# Antibody substitutions against a DUF19 protein

The target is a DUF19 domain-containing protein from Candidatus Atelocyanobacterium thalassa: MILLKHKFNLLKVCIGSLIINLYIIPLNIYTNAQNSWNQYSVCINQLKKFEIEGEDAATACSDALIPKELSKCVSIIGNTTQINGNDSLRACFQVRRPVDLGNCVANIYQIFPSQTYINTNLDINKTNSLTLLDSCRSSLNPKLYSECVIATIKEVENITHIKAMSICLTAENMF

The starting antibody Fv, numbered sequentially along each chain: VH: QVQLKQSGPGLVQPSQSLSITCTVSGFSLTDYAVHWVRQSPGKGLEWLGVILWYGSTFYNTPFTSRLSINKDNSKSQVFFKMNSLQSNDTAIYYCARGPFGVFAGLDYWGQGTLVTVSA VL: DILLTQSPVILSVSPGERVSFSCRASQSVRHFLHWYQQRTNGSPRLLIKYTDELADGIPSRFSGSGSGTDFTLSINSVESEDIADYYCQQTNSAPLTFGAGTKLELK

Modelled complex:
Amino acid sequence: MILLKHKFNLLKVCIGSLIINLYIIPLNIYTNAQNSWNQYSVCINQLKKFEIEGEDAATACSDALIPKELSKCVSIIGNTTQINGNDSLRACFQVRRPVDLGNCVANIYQIFPSQTYINTNLDINKTNSLTLLDSCRSSLNPKLYSECVIATIKEVENITHIKAMSICLTAENMF
Amino acid sequence: QVQLKQSGPGLVQPSQSLSITCTVSGFSLTDYAVHWVRQSPGKGLEWLGVILWYGSTFYNTPFTSRLSINKDNSKSQVFFKMNSLQSNDTAIYYCARGPFGVFAGLDYWGQGTLVTVSA
Amino acid sequence: DILLTQSPVILSVSPGERVSFSCRASQSVRHFLHWYQQRTNGSPRLLIKYTDELADGIPSRFSGSGSGTDFTLSINSVESEDIADYYCQQTNSAPLTFGAGTKLELK
């Protein structure tokens, strides 16, 4: 006999005598939480939001160390930039701490001159996106790297974001 | 607990300036953007501009010549100033927080400041 | 500027009914579409971010769906506290723009 703390219709299971409790069945009051219970379903569904095909999402999530961190990395980038989902996935998969990569990319992207808030004809092209992804991926400490880039642009007059990124990555190699 | 509290005058004479201070708590202005949005019967909700966490500002085009947004990170205050008010600037003015920078929805809003421009 | 067209202007429903709000964009906003609730005399309250993600503290009876140019906010069982105006907003392109709103009222 299994003693249960809460209802079987979500995460709760109930008790009694030798009869297992009746599976109180799958009450159709299972809410939206059923997909969030399976880490692979959460990962795949999050990736598909960013135009990643389902088979590619399933492969990436099944091979990830922590599927939820992989999809969170892609979500951070996809919600804060215009970078392609497949490029983001590729970068997020190649690092041990995907969320740190995602935050690095998001923070630096905001200082690029061609964001949504800038009413210009400039597009972020694939080369700039790949350079940003690669710089954050190559950094030994993406959080400190992004802080360095931002401080350099703030404090050094007339420096470009690309040059600030180069300086900060070079400085990491001196420690 | 995240809060945005607004202060400033409610009645403004034509051609004068409007100043509203948005005092924030529960988060740092060095981590979040603050947007300004107004609401009027004629135009509904209208985005006015934003100050980003690193201090850059962007204004909606009709307001670029008369709108200024500044902040003081150490005082947790954002300052909204709009010059040359006309009667059609009568609206409720809001400050609102934007997480994750440039593309985020506005997750916390000030209480609003009703601004009436006398005819 | 990206125009967001909300329909209908007014929704009249009974408590417990399912209701859906439509928002259509004049061009693709991808997943950068957010939904707000505004009760009488209140400030806007973020309900749904990025098309389908519930904001913190929002009841699960709210859901969002769509992509590109066509978006839907749904309430699966309307409660009296849901009486409010509902707005969509896009953040894909500056200037950021809002729909004109849909009023939800009880019969």

All structures here, and every rise or fall in binding, are computed predictions that no experiment has checked.

## CDR-L1 and the VH loops

Q: With the starting design as the reference, what follows from arginine in place of VH His35 and tyrosine in place of VL His31?

A: Computed binding goes down sharply, and the model finds no reliable placement for the antibody. VH His35 only grazes target Tyr117, but VL His31 lies against target Lys49 and Phe50 and hydrogen-bonds to Asn79 and the Gly78 backbone. Tyrosine may be unable to reproduce those bonds, though the bulky, charged arginine could also be responsible.

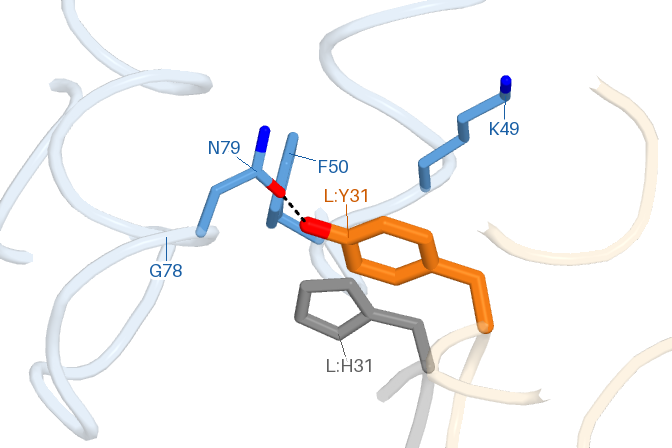
Tyrosine in place of VL His31 near target Lys49, Phe50, Gly78 and Asn79, with the old side chain gray, the new one orange and target residues blue. Only one of the repeated predictions is pictured each time, with dashes for its possible hydrogen bonds; the description keeps to bonds found in a majority of the models.

Q: What about threonine in place of VH Val50 with arginine in place of VH Tyr54?

A: The pair is predicted to impair binding severely, leaving the complex uncertain. In the reference, Val50 touches target Tyr117, while Tyr54 meets target Ile111 and hydrogen-bonds to the Gln110 backbone. Both substitutions add polarity beside hydrophobic surface, a plausible cost that cannot be assigned to either alone.

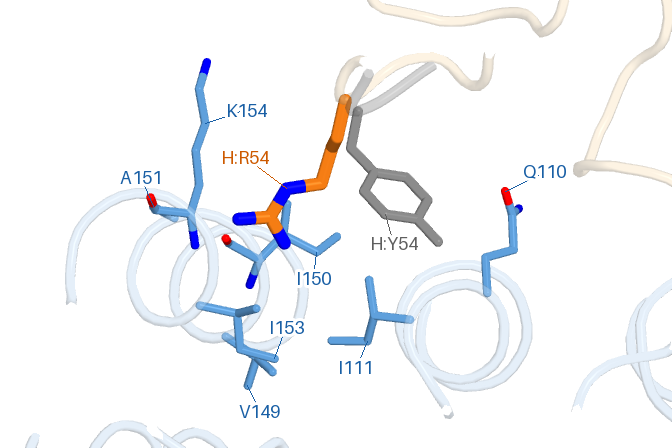
Arginine in place of VH Tyr54, laid onto the earlier design's pose, near target Gln110, Ile111, Ile150 and Ile153.

Q: How does glycine in place of VH Pro99 fare?

A: It brings a large predicted gain and becomes the reference. Neither residue touches the target steadily, but neighboring VH Phe100 now reaches target Ala106 and Asn107. Glycine allows backbone angles that proline forbids, which probably lets CDR-H3 settle its aromatic ring against that helix.

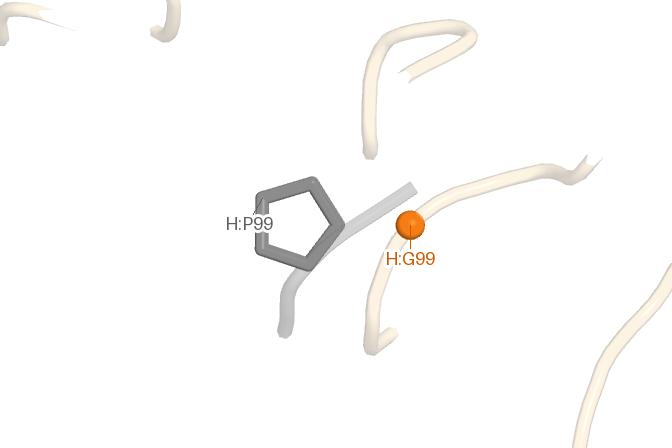
Glycine in place of VH Pro99, with no target residue close enough to be drawn.

Q: The next step puts serine in place of VH Phe100 and tyrosine in place of VL Ala94. What happens?

A: The variant is far less likely to bind, by the model, and has no dependable bound structure. Serine is too small to cover target Thr80, Ala106, Asn107 and Gln110 as Phe100 does. Tyrosine may also crowd target Tyr117, which Ala94 already touches.

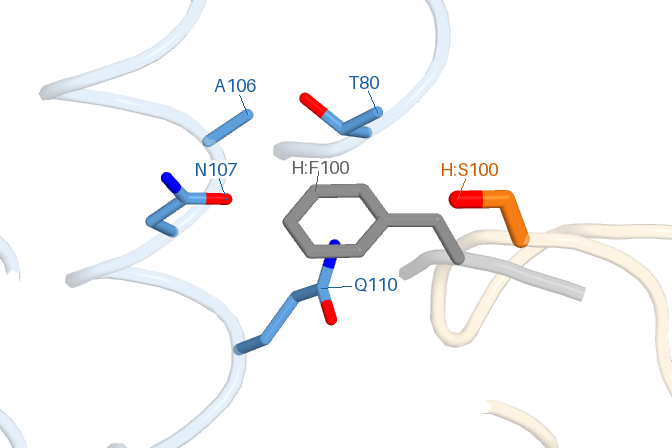
Serine in place of VH Phe100, with target Thr80, Ala106, Asn107 and Gln110.

Q: What does tyrosine in place of VH Phe103 do?

A: Computed binding stays about level, so the reference stands. The ring still rests against target Thr80, Thr81 and Gln82, and a hydrogen bond to Gln82 appears. That bond may only repay the cost of taking the hydroxyl out of water.

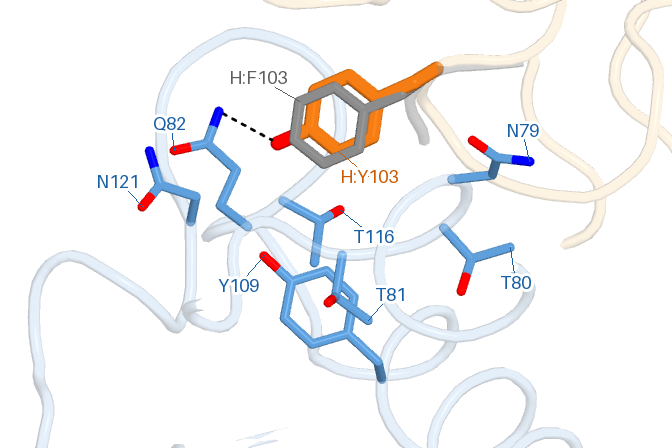
Tyrosine in place of VH Phe103, with target Thr80, Thr81 and Gln82.

Q: And phenylalanine in place of VL His31?

A: This single substitution is a large predicted loss, and no trustworthy arrangement emerges. Phenylalanine lacks the ring nitrogens that let histidine hydrogen-bond at target Gly78 and Asn79. Together with the earlier tyrosine variant, this suggests the site needs a compact ring with precisely placed polar atoms.

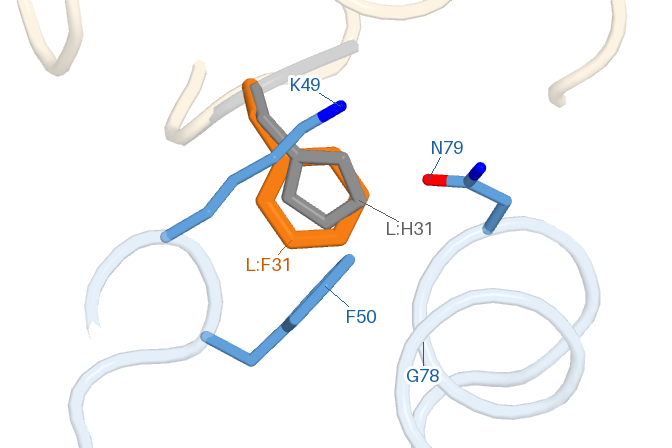
Phenylalanine in place of VL His31, laid onto the earlier design's pose, near target Lys49, Phe50, Gly78 and Asn79.

## Around target Thr116 and Tyr117

Q: What comes of tyrosine in place of VH Phe58 and proline in place of VH Val102?

A: Computed binding goes up, and both substitutions enter the reference. Val102 has only glancing contacts by this stage, whereas proline nestles against target Thr80 and Tyr109 and hydrogen-bonds through its backbone to Thr116. VL Ala94 gains a backbone-to-backbone bond with target Thr116 too. Tyr58 keeps the contact with target Tyr117 but loses Ile118. Proline may hold the loop in a useful shape, though its share is not isolated.

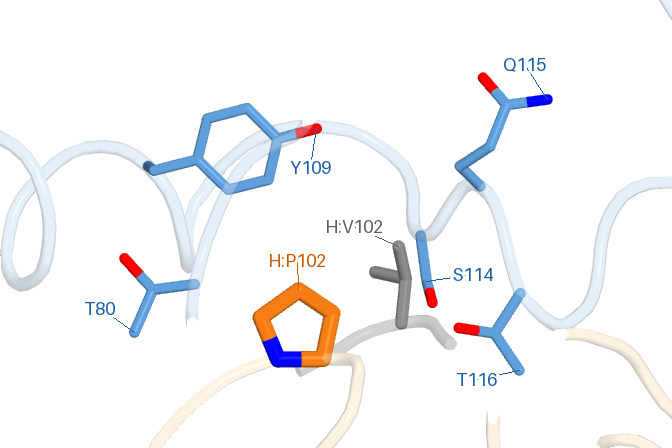
Proline in place of VH Val102, with target Thr80, Tyr109 and Thr116.

Q: How does the model respond to tryptophan in place of VH Leu52 and glutamate in place of VL Ser93?

A: It predicts a loss. Tryptophan touches target Tyr117 as leucine does, while glutamate gives up serine's faint contact with target Thr116. Both VH Pro102 and VL Ala94 lose their bonds to Thr116, and Pro102 leaves target Thr80. Added bulk or charge may displace this target loop.

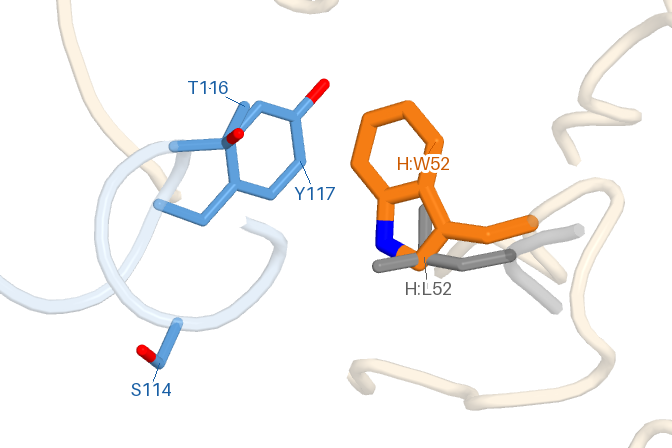
Tryptophan in place of VH Leu52, with target Ser114, Thr116 and Tyr117.

## The VL patch and CDR-H3

Q: What is the effect of tyrosine in place of VL Phe32 and tryptophan in place of VL Tyr50?

A: Together they are predicted to impair binding. Tyr32 trades contact with target Asn79 for a hydrogen bond to the Gly78 backbone. Trp50 stays against Asn79 but loses the bond from its own backbone to target Lys49. VL Asp52 also loses packing against Lys49, and VH Pro102 slips from target Thr80 and Thr116, suggesting that the larger side chains shift the fit.

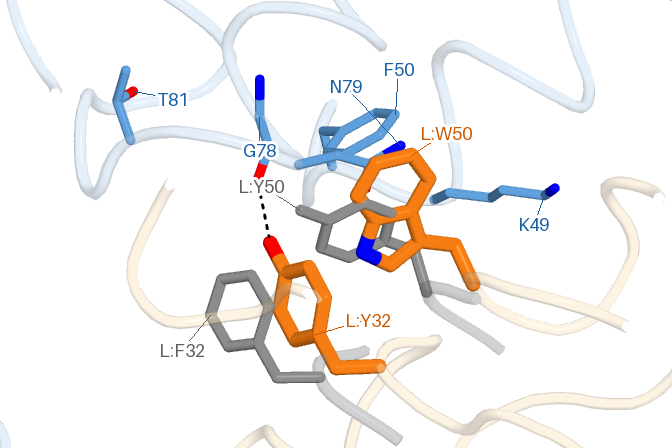
Tyrosine in place of VL Phe32 and tryptophan in place of VL Tyr50, with target Lys49, Gly78 and Asn79.

Q: What if tyrosine in place of VH Phe103 is paired with aspartate in place of VL Glu53?

A: Computed binding goes down. Glu53 forms a salt bridge with target Lys49 and hydrogen-bonds to Ser75 and Asn79; aspartate, one carbon shorter, hardly reaches Lys49 or Asn79. Tyr103 bonds to target Gln82 and adds contact with Thr116. The shortened acid is a plausible cause, but this step cannot separate the two.

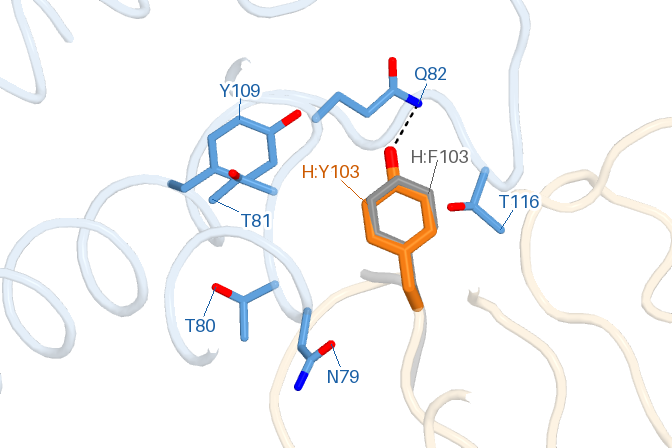
Tyrosine in place of VH Phe103, with target Thr80, Thr81, Gln82 and Thr116.

Q: Consider lysine in place of VH Tyr32 and alanine in place of VH Pro102. What results?

A: The model gives a large loss. Alanine touches target Tyr117 but lacks proline's hold on Thr80, Tyr109 and Thr116. VH position 32 has no lasting target contact either way, yet adjacent Asp31 loses its salt bridge to target Lys154, perhaps because of the new positive charge. VH Phe100 leaves target Thr80 and VH Leu52 leaves Tyr117, and new CDR-H2 contacts with target isoleucines apparently do not compensate.

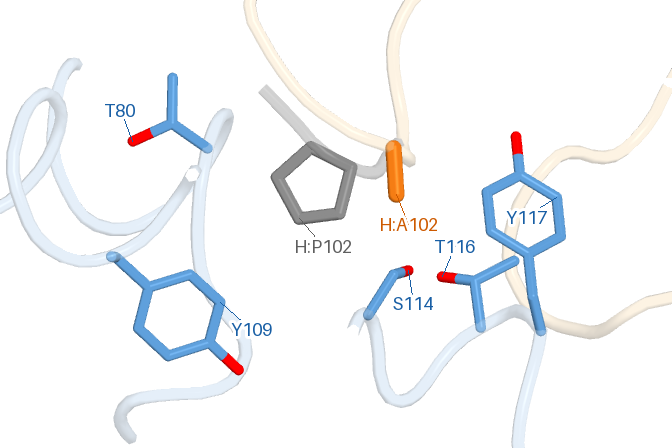
Alanine in place of VH Pro102, with target Thr80, Tyr109, Thr116 and Tyr117.

Q: How does tyrosine in place of VH Phe103 fare alone in the present reference?

A: This time it is predicted to impair binding. The ring keeps its neighbors and bonds to target Gln82, and VH Tyr58 gains contact with target Ile118, so the contacts do not explain the loss. The result also means that VL Asp53 need not account for the earlier paired decline.

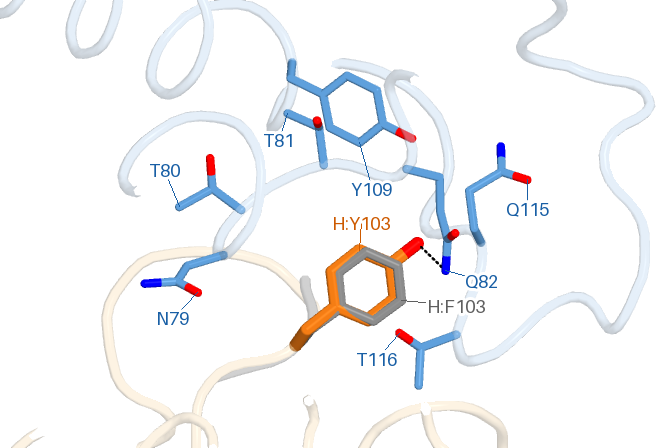
Tyrosine in place of VH Phe103, with target Asn79, Thr80, Thr81 and Gln82.

Q: What follows from histidine in place of VL Tyr50?

A: The antibody is less likely to bind, by the model. Histidine preserves the contacts with target Lys49 and Asn79 and adds a bond to the Asn79 backbone. Farther away, despite some new contacts, VH Pro102 lets go of target Thr80 and Thr116, and VL Leu96 leaves Tyr117. The tryptophan variant also disturbs Pro102, so tyrosine here may help position the whole antibody.

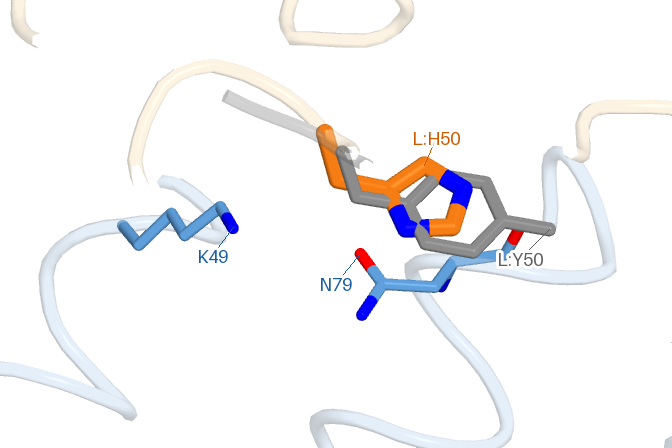
Histidine in place of VL Tyr50, with target Lys49 and Asn79.

## CDR-H2, CDR-H3 and CDR-L3

Q: What happens with leucine in place of VH Tyr54 and tyrosine in place of VH Phe103?

A: The pair is predicted to improve binding and is carried into the reference. Tyr54 by now only skims target Gln110 and Phe112 to Ser114, whereas leucine finds a hydrophobic partner in target Ile153. Tyr103 again bonds to target Gln82, and VL Leu96 loses its packing with target Tyr117. Because Tyr103 alone is a predicted loss in the same background, the gain points to leucine.

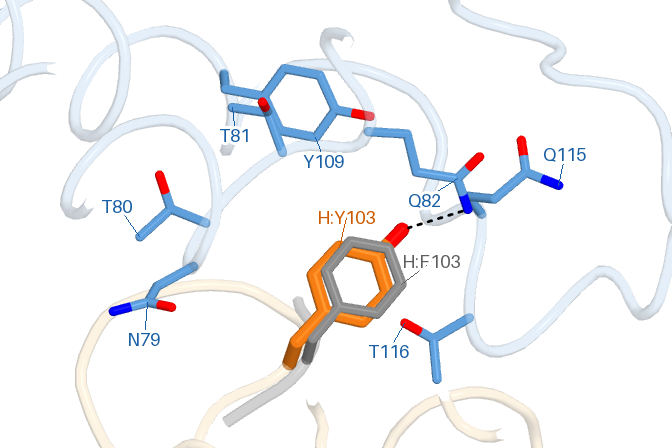
Tyrosine in place of VH Phe103, with target Thr80, Thr81, Gln82 and Tyr109.

Q: What about serine in place of VL Ala94 and arginine in place of VL Leu96?

A: Computed binding goes down steeply. Arginine presses against target Tyr117, which leucine only brushes, but serine loses alanine's packing there and its backbone bond to target Thr116. VH Tyr103 also loses its contacts with target Thr80 and Thr81 and its bond to Gln82. New Tyr117 and Ile118 contacts from VH do not offset this, and the long, charged side chain may be wedging the surfaces apart.

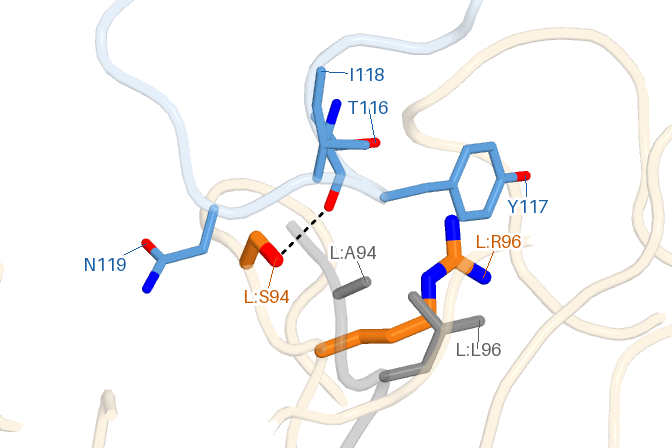
Serine in place of VL Ala94 and arginine in place of VL Leu96, with target Thr116, Tyr117, Ile118 and Asn119.

## The whole interface

The best design carries Leu54, Tyr58, Gly99, Pro102 and Tyr103 in VH, with VL unchanged. It has a confidently modelled interface and a large predicted gain over the start.

Its sequence is: VH: QVQLKQSGPGLVQPSQSLSITCTVSGFSLTDYAVHWVRQSPGKGLEWLGVILWLGSTYYNTPFTSRLSINKDNSKSQVFFKMNSLQSNDTAIYYCARGGFGPYAGLDYWGQGTLVTVSA VL: DILLTQSPVILSVSPGERVSFSCRASQSVRHFLHWYQQRTNGSPRLLIKYTDELADGIPSRFSGSGSGTDFTLSINSVESEDIADYYCQQTNSAPLTFGAGTKLELK

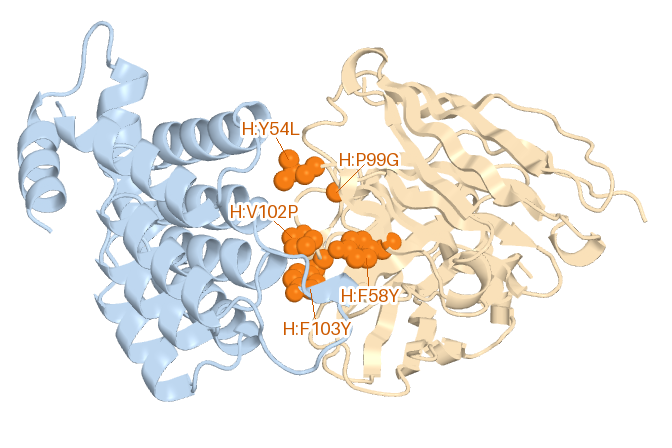
The final complex, with the target pale blue, the binder pale orange and side chains that differ from the start as orange spheres.

At target Lys49, Gly78 and Asn79, the predictions favor the original VL residues: a compact, hydrogen-bonding His31, aromatic Phe32 and Tyr50, and acidic Asp52 and Glu53 reaching the lysine. Around target Thr80 and the helix from Ala106 to Gln110, they favor VH Phe100 flanked by flexible Gly99 and rigid Pro102. An aromatic ring at VH 103 covers target Thr80 to Gln82, with no predicted benefit from its hydroxyl alone.

Target Tyr117 is best served in these models by uncharged VH Trp47, Val50, Leu52 and Tyr58 and a small VL Ala94, with the backbone bonds to Thr116 intact. Target Ile153 suits an aliphatic VH Leu54, while Lys154 pairs with VH Asp31 and lies against Trp53.

The predictions argue against replacing VL His31 or Tyr50 with the other rings tried and, less certainly because those substitutions come in pairs, against shrinking VH Phe100 or Pro102 or adding bulk or charge near target Tyr117. They favor an extra hydrogen bond only when the rest of the interface stays seated.